# Designing a minibinder against plastocyanin

The target is plastocyanin from Geodermatophilaceae: MSRSHSSRSRTSARLRPAASALLLAGTLAVTAACGMESDTGSAAPAPSSSSPSSSSPSSSTASEPAAPSAPESAVQTITATEEDFSISVDQDSVPAGSYEIEALNSGGASHNLIVERDGEDVAATEILSPGGSETLTVDLEPGEYVFYCSVGAHRSMGMEITIEVT

The starting minibinder is: NRRRLRRYYYYRYLYFRRLRRRYWYRAKRRRAAGRSSAAVDRYFDRILHFLDRMMEFFWMLYKRVAQ

Here is the predicted structure of the unmutated complex.
């Protein structure tokens, strides 16, 4: 009787999830593009600072503020601080009036601040880099406003907060 | 192991956040030195955009696992 020739190939290939390795390789390629780093030292030193200093008396003449008080007492401030990936405010219930809304990016990614009323944007900052800030001047009417970030998917990630105006 | 996976995603987010900060300062120093070319600015903008996407991606994975 001949030998049992039926060899059982039991090579189960173990499938490896390949997804995570590709992400790492992409990151390294970005850092390996060091061609920009060799761009050093082409300093064209501006010769001499211009002489400083003029004390030209700007036209501060007749700066008698005719309406000294009423307008400024109507302006109030809200500070909106952006993190990755949330927004906090120092006041989320405020009376109607004129506001300066200070947007501060305290996160590590780019953010902006959009002020929305009834589904429409009524004010927006530029894109703020980490540590950047911008102030919006907005008249708030009674009702609900939404402050949110419109960068990428940040709103759906949690960068949205409701402000009540009474 | 969900705890190990959660920690891995959070550290990936921190890694890209640190890398993003490095590239941002590098771009800022080049502009301050008067080396602003359109090609260089586009290069840094693409990198910063990619790094922001990586921070978002790993943050969302972290949140999904963190419960």
């Amino acid at each position: 009787m001949s030998r049992s020739h039926s060899s059982r190939s039991r090579t189960s290939a173990r499938l490896r999830p390949a997804a995570s390795a590709l992400l790492l390789a992409g990151t390294l390629a970005v850092t390996a593009a060091c061609g920009m780093e060799s761009d050093t030292g082409s300093a064209a030193p501006a010769p001499s600072s211009s002489s400083p200093s003029s004390s030209s008396p700007s036209s501060s003449t007749a700066s008698e503020p005719a309406a000294p008080s009423a307008p400024e007492s109507a302006v109030q401030t809200i500070t909106a601080t952006e993190e990755d990936f949330s927004i906090s405010v120092d006041q989320d219930s405020v009376p109607a009036g004129s506001y300066e809304i200070e947007a501060l990016n305290s996160g590590g990614a780019s953010h902006n601040l959009i002020v929305e009323r009834d589904g429409e944007d009524v004010a927006a900052t530029e894109i703020l880099s980490p540590g950047g800030s911008e102030t919006l001047t907005v008249d708030l009417e009674p009702g609900e406003y939404v402050f949110y970030c419109s960068v990428g998917a940040h709103r759906s990630m949690g960068m949205e907060i409701t402000i009540e105006v009474t | 192991n969900r705890r190990r996976l959660r920690r891995y995603y959070y550290y990936r987010y921190l890694y890209f956040r640190r890398l993003r900060r490095r590239y941002w300062y590098r771009a800022k120093r080049r502009r301050a030195a008067g080396r602003s070319s359109a090609a260089v600015d586009r290069y840094f903008d693409r990198i910063l955009h990619f790094l922001d996407r990586m921070m978002e991606f790993f943050w969302m994975l972290y949140k999904r696992v963190a419960q």

Every structure here, and every verdict on whether a change strengthens, weakens or preserves binding, is computed rather than measured.

1. What do R20M, E56V and W59F do to the starting design, our first template? Binder Arg20 hydrogen-bonds to target Ser110 and touches Pro130. Binder Glu56 hydrogen-bonds to target His154 and lies against Phe85 and Met157, while binder Trp59 also meets Phe85. Predicted affinity rises sharply, and this mutant becomes the template. The binder shifts, setting Met20 against target Ala109, Val56 against Phe85 and Met157, and Phe59 against Phe85. Binder Trp24 moves its hydrogen bond from target Ser129 to Ser110 and gains Ile127, while binder Asp52 leaves Ala109 and Ser110. Valine may suit its nonpolar neighbours better than glutamate does, but no single change can take the credit.

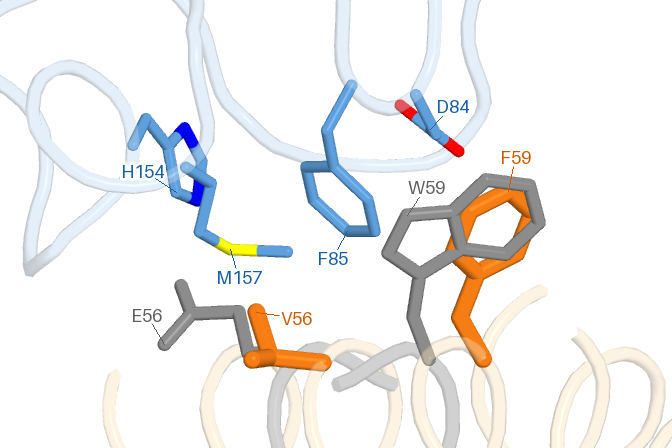
E56V and W59F near target Phe85, His154 and Met157, with old side chains gray, new ones orange and target residues blue. Here and below, any dashes link polar atoms that lie close in one sampled model; the description keeps to bonds found in a majority of the models.

2. How does the template respond to R17K, M20Q and M55R? Its Arg17 rests on target Gly108, its Met20 on Ala109, and its Met55 on both. Predicted affinity falls steeply, so the template stands. The mutant cannot be placed reliably on the target. A glycine and an alanine offer no side-chain partners for polar groups, which may make the methionines the better match.

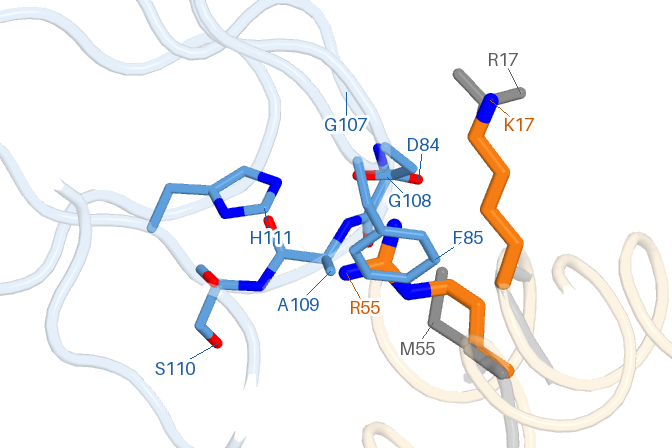
M55R and R17K near target Asp84, Gly108 and Ala109.

3. What about R17E with F59Y, where binder Arg17 touches target Gly108 and binder Phe59 touches target Phe85? The result is a large fall in predicted affinity, and neither change is kept. No dependable complex emerges. Glutamate might be repelled by nearby target Asp84, or the tyrosine hydroxyl might be awkward to bury.

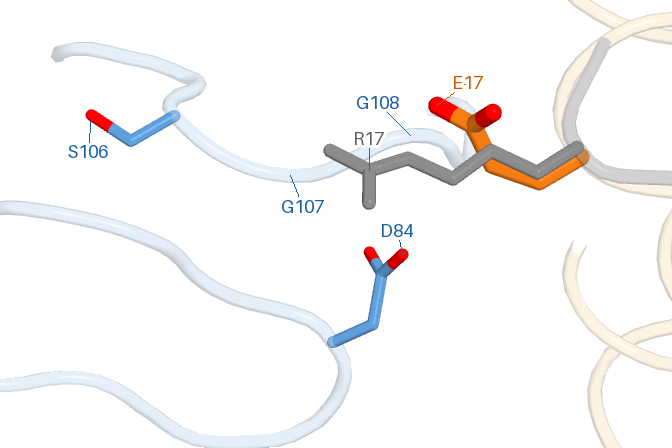
R17E beside target Asp84 and Ser106 to Gly108.

4. Where do W24I, K28Q and V56Q lead? Binder Trp24 hydrogen-bonds to target Ser110 and covers Ile127, Ser129 and Pro130. Binder Lys28 hydrogen-bonds to target Ser129, and binder Val56 meets target Phe85 and Met157. Predicted affinity falls far below that of the template, which stays. The binding position is uncertain, but isoleucine lacks tryptophan's broad ring and hydrogen-bond donor, and glutamine at 56 may be too polar.

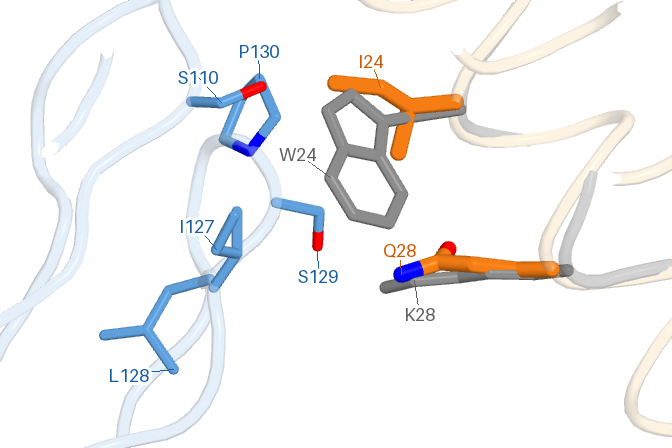
W24I and K28Q near target Ser110, Ile127, Ser129 and Pro130.

5. What happens with M20Y and D52H, when binder Met20 touches target Ala109 and binder Asp52 now hydrogen-bonds to target His154? Predicted affinity falls heavily, and the mutant is set aside. Without a trustworthy complex, we can only suppose that tyrosine is too bulky here, or that histidine partners His154 less well than a carboxylate does.

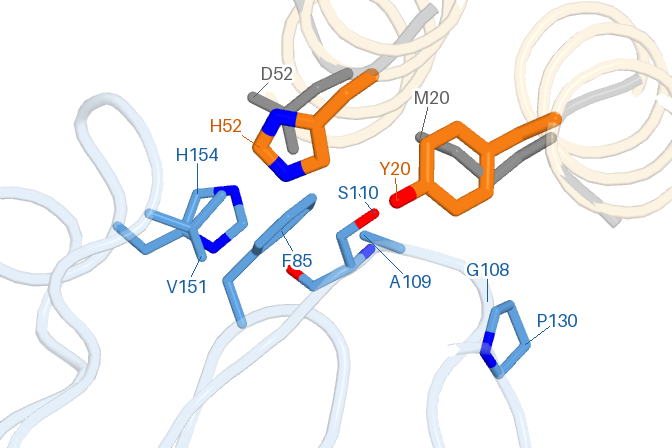
M20Y and D52H near target Ala109, Ser110 and His154.

6. How do R17M and F59L fare, replacing the arginine on target Gly108 and the phenylalanine on target Phe85? They bring a steep fall in predicted affinity, and the template holds. The binder docks differently, with its Met17 on target Gly152 and Ala153 and its Leu59 just grazing target Ile127. One or both of the old side chains probably help to set the orientation.

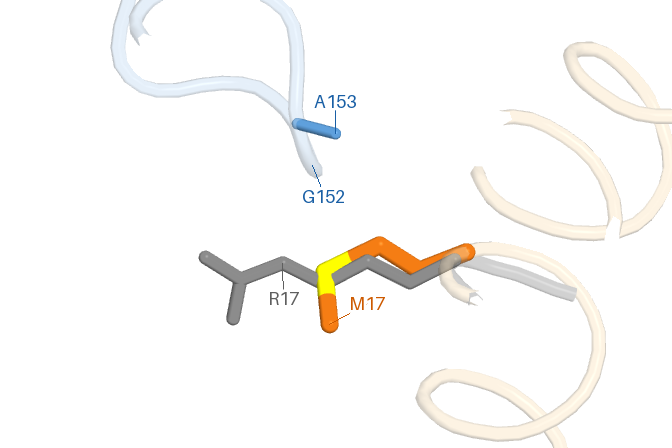
R17M beside target Gly152 and Ala153.

7. What should we expect from M20R, D52G and F59V, at binder positions that contact target Ala109, His154 and Phe85, respectively? Predicted affinity falls a long way, and all three are dropped. The model finds no convincing placement. Glycine has no side chain to bond with His154 and tends to loosen a helix, while valine may be too short to reach Phe85.

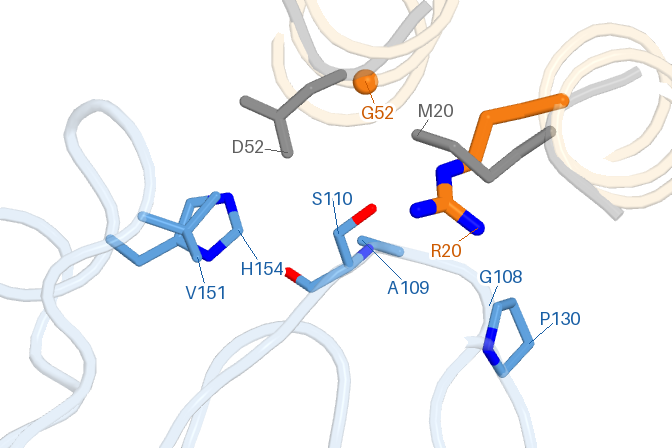
M20R and D52G near target Ala109, Ser110 and His154.

8. What comes of introducing tyrosines through W24Y and M55Y? Binder Trp24 spans target Ser110, Ile127, Ser129 and Pro130, and binder Met55 lies over target Gly108 and Ala109. The template stays, because predicted affinity falls sharply. There is no reliable structure to inspect, but tyrosine may miss tryptophan's hydrogen-bond geometry, or fit the loop less closely than flexible methionine.

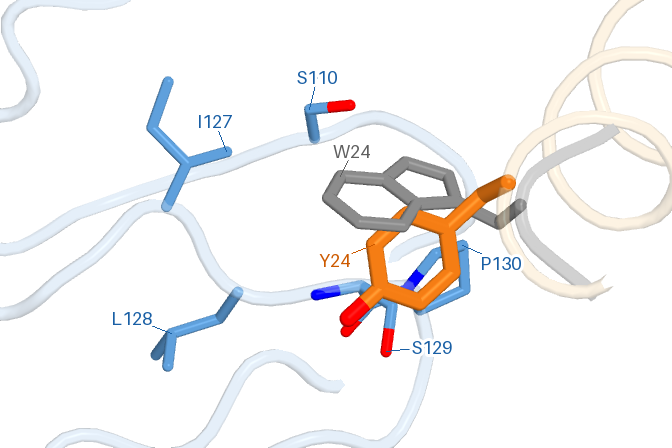
W24Y near target Ser110, Ile127, Ser129 and Pro130.

9. Which way do R17H, V56K and F59Y move things? Binder Arg17 touches target Gly108, while binder Val56 and Phe59 share target Phe85, with the valine also reaching Met157. Predicted affinity falls greatly, and nothing carries forward. The mutant's placement is unresolved. A lysine charge against a nonpolar patch is one plausible cost, though either other change could contribute.

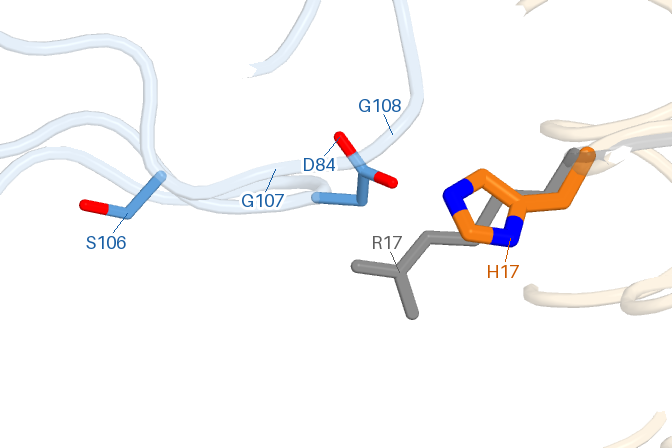
R17H beside target Asp84 and Ser106 to Gly108.

10. What follows from R21G and R30Y, given that neither binder arginine keeps a steady contact with the target? Predicted affinity rises, and the mutant becomes the template. The binder shifts on the target, yet neither its Gly21 nor its Tyr30 makes a lasting contact, so the contacts do not explain the gain. Removing charge from an arginine-rich helix might help indirectly.

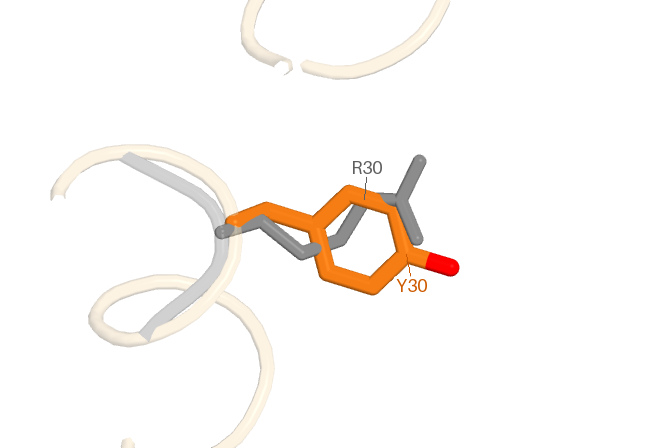
R30Y, with no target residue close enough to be drawn.

11. How does this template take R17Y and K28R, when its Arg17 rests on target Gly108 and its Lys28 hydrogen-bonds to target Ser129? Predicted affinity falls steeply, and both changes are discarded. No clear binding arrangement appears. A rigid ring may fit poorly at 17, and arginine, though charged like lysine, differs in reach and bonding geometry.

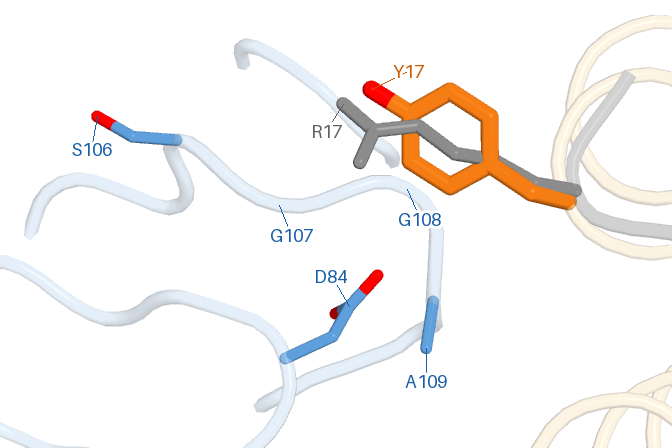
R17Y beside target Asp84, Gly108 and Ala109.

12. What is the effect of R42I with F59R? Binder Arg42 has no steady partner on the target, whereas binder Phe59 leans on target Phe85. A large fall in predicted affinity leaves the template in place. The complex is too uncertain to read. Trading an aromatic contact for a charge is a likely cost, although an indirect effect from position 42 remains possible.

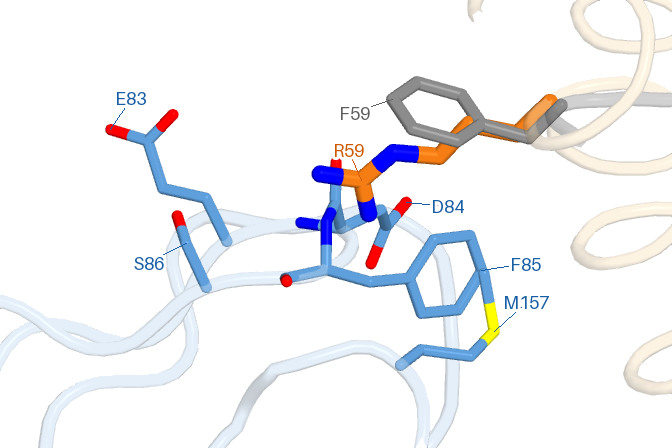
F59R near target Asp84, Phe85 and Met157.

13. And if R17I accompanies K28R, at the binder positions facing target Gly108 and Ser129? Predicted affinity again falls far, with no credible placement, and the template is retained. Branched isoleucine may not reach the loop as arginine does. Since this mutant shares K28R with mutant 11, however, that change could account for both losses.

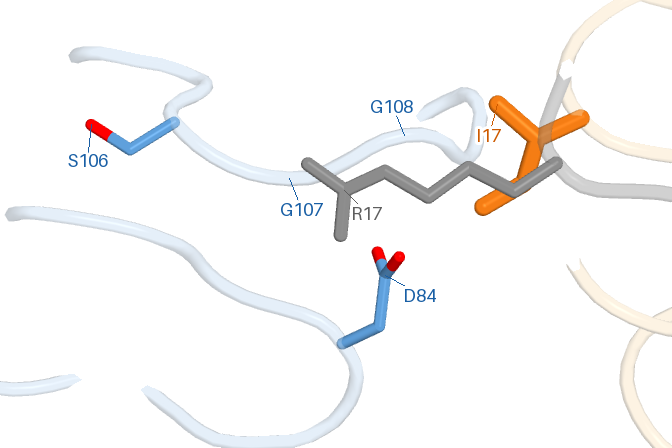
R17I beside target Asp84 and Ser106 to Gly108.

14. What do Y23I and R42I bring, when neither Tyr23 nor Arg42 of the binder touches the target consistently? Predicted affinity falls sharply, and the mutant is not kept. It has no dependable docking, and the old contacts offer no explanation. Isoleucine branches close to the backbone and might disturb the helices or how they fit together.

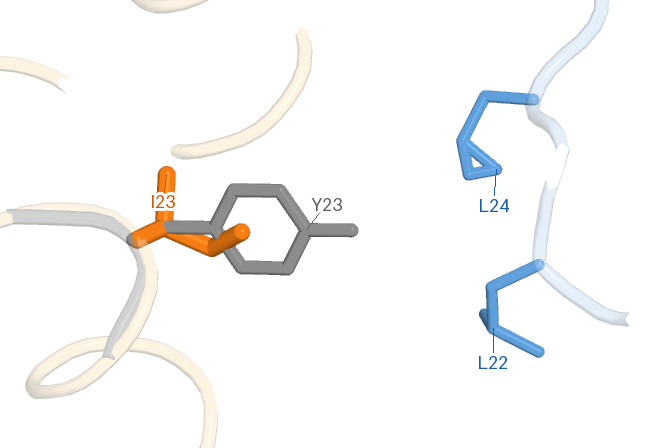
Y23I with target Leu22 and Leu24.

15. How do Y23F, W24F and I47V play out? Of these binder residues only Trp24 steadily engages the target, hydrogen-bonding to Ser110 and covering Ile127, Ser129 and Pro130. Predicted affinity falls by a wide margin, so the template remains. In the shifted complex, binder Phe24 keeps only target Ser129 and Pro130, binder Val47 meets target Leu28, and binder Phe23 has no steady contact. Binder Met20 loses target Ala109, and binder Lys28 loses its bond to Ser129. The smaller ring at 24, with no hydrogen-bond donor, may anchor this region less well.

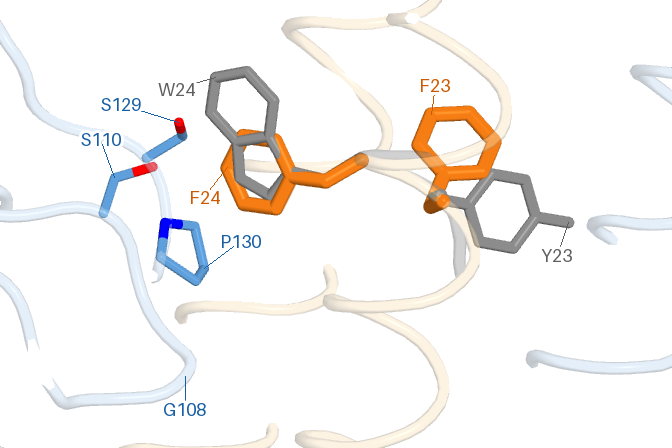
W24F and Y23F with target Ser110, Ser129 and Pro130.

16. What if W24F comes with M20Q and V56T? Binder Trp24 bridges target Ser110 and the loop around Ser129, binder Met20 touches target Ala109, and binder Val56 meets target Phe85 and Met157. The fall in predicted affinity is large, and the template is unchanged. The binder sits differently: its Gln20 only brushes target Ser110 and Val151, its Phe24 lies on Ser110, Ile127 and Val151, and its Thr56 keeps valine's partners. Losing tryptophan's hydrogen bond may matter again, as may the added polarity at 20 and 56.

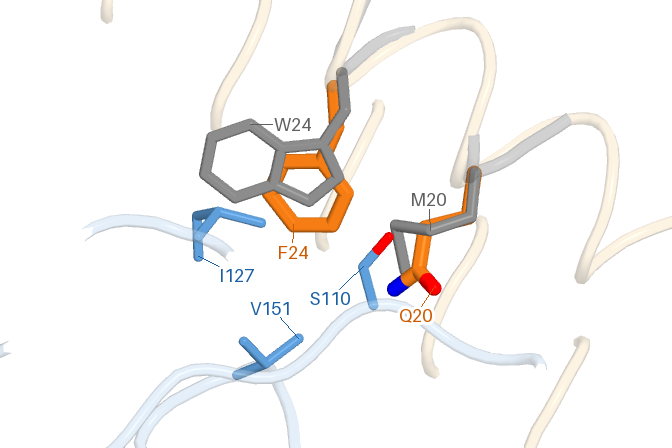
W24F and M20Q near target Ser110, Ile127 and Val151.

17. Where do Y13F and M60H take us? Binder Tyr13 lies against target Asp84 and hydrogen-bonds to it, while binder Met60 touches target Met157. Predicted affinity falls heavily, and neither change survives. No reliable complex is found, but phenylalanine lacks the hydroxyl that can bond to a carboxylate, and histidine may be too polar for Met157.

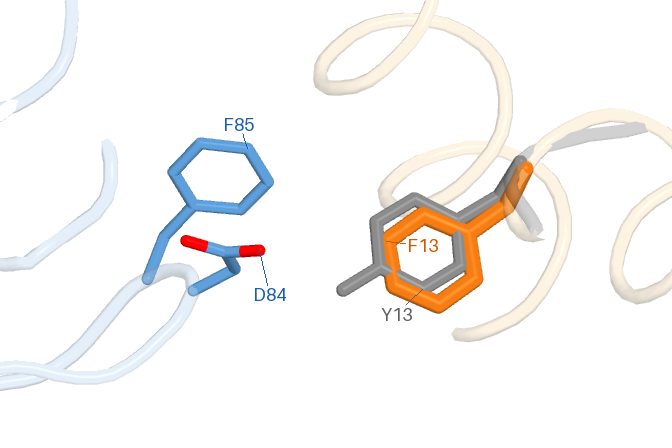
Y13F beside target Asp84 and Phe85.

18. What results from Y13N, Y23M and M60V? Binder Tyr13 bonds to target Asp84, binder Met60 meets target Met157, and binder Tyr23 has no regular partner. Predicted affinity falls steeply, and the template stands. The new contacts cannot be established, though asparagine and valine may simply be too short to reach the old partners.

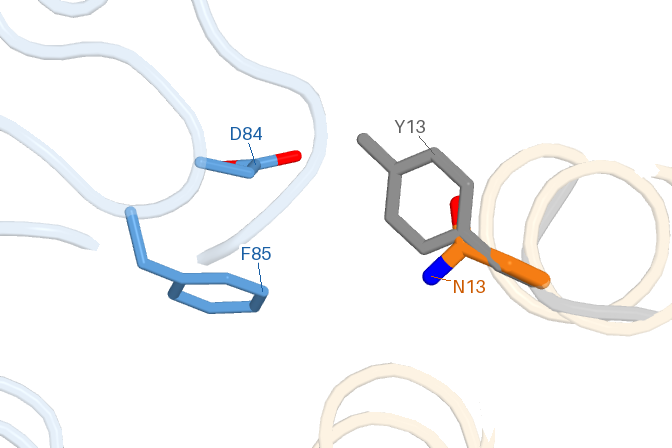
Y13N beside target Asp84 and Phe85.

The best design is mutant 10, which carries R20M, R21G, R30Y, E56V and W59F. Its predicted affinity is far above that of the start, and its interface is modelled with confidence.

Its sequence is: NRRRLRRYYYYRYLYFRRLMGRYWYRAKRYRAAGRSSAAVDRYFDRILHFLDRMMVFFFMLYKRVAQ

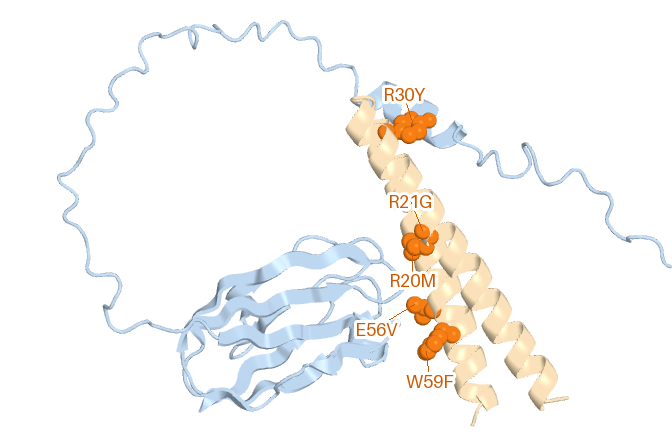
The whole final complex, with the target pale blue, the binder pale orange and the side chains that differ from the start as orange spheres.

So what does this target want from a binder? The predictions favor two helices laid across a site made mostly of loops. On the binder's second helix, they favor nonpolar Val56, Phe59 and Met60 over the patch formed by target Phe85 and Met157. Against target Gly108 and Ala109, they favor long, flexible side chains, supplied by binder Arg17, Met20 and Met55. On the first helix, Trp24 offers both a broad ring for target Ile127, Ser129 and Pro130 and a hydrogen bond to Ser110. Polar groups complete the interface, with binder Tyr13 bonding to target Asp84, binder Lys28 to target Ser129, and binder Asp52 to target His154.

The predictions disfavor mutants that shrink binder Trp24, replace Arg17, remove those hydrogen-bonding groups, or bring polar or charged side chains to the nonpolar contacts. They also favor the binder's Gly21 and Tyr30 together and disfavor isoleucines at 23 and 42 together, so positions without steady contacts cannot be assumed neutral. Because every mutant combines changes, each preference at a single position remains an inference.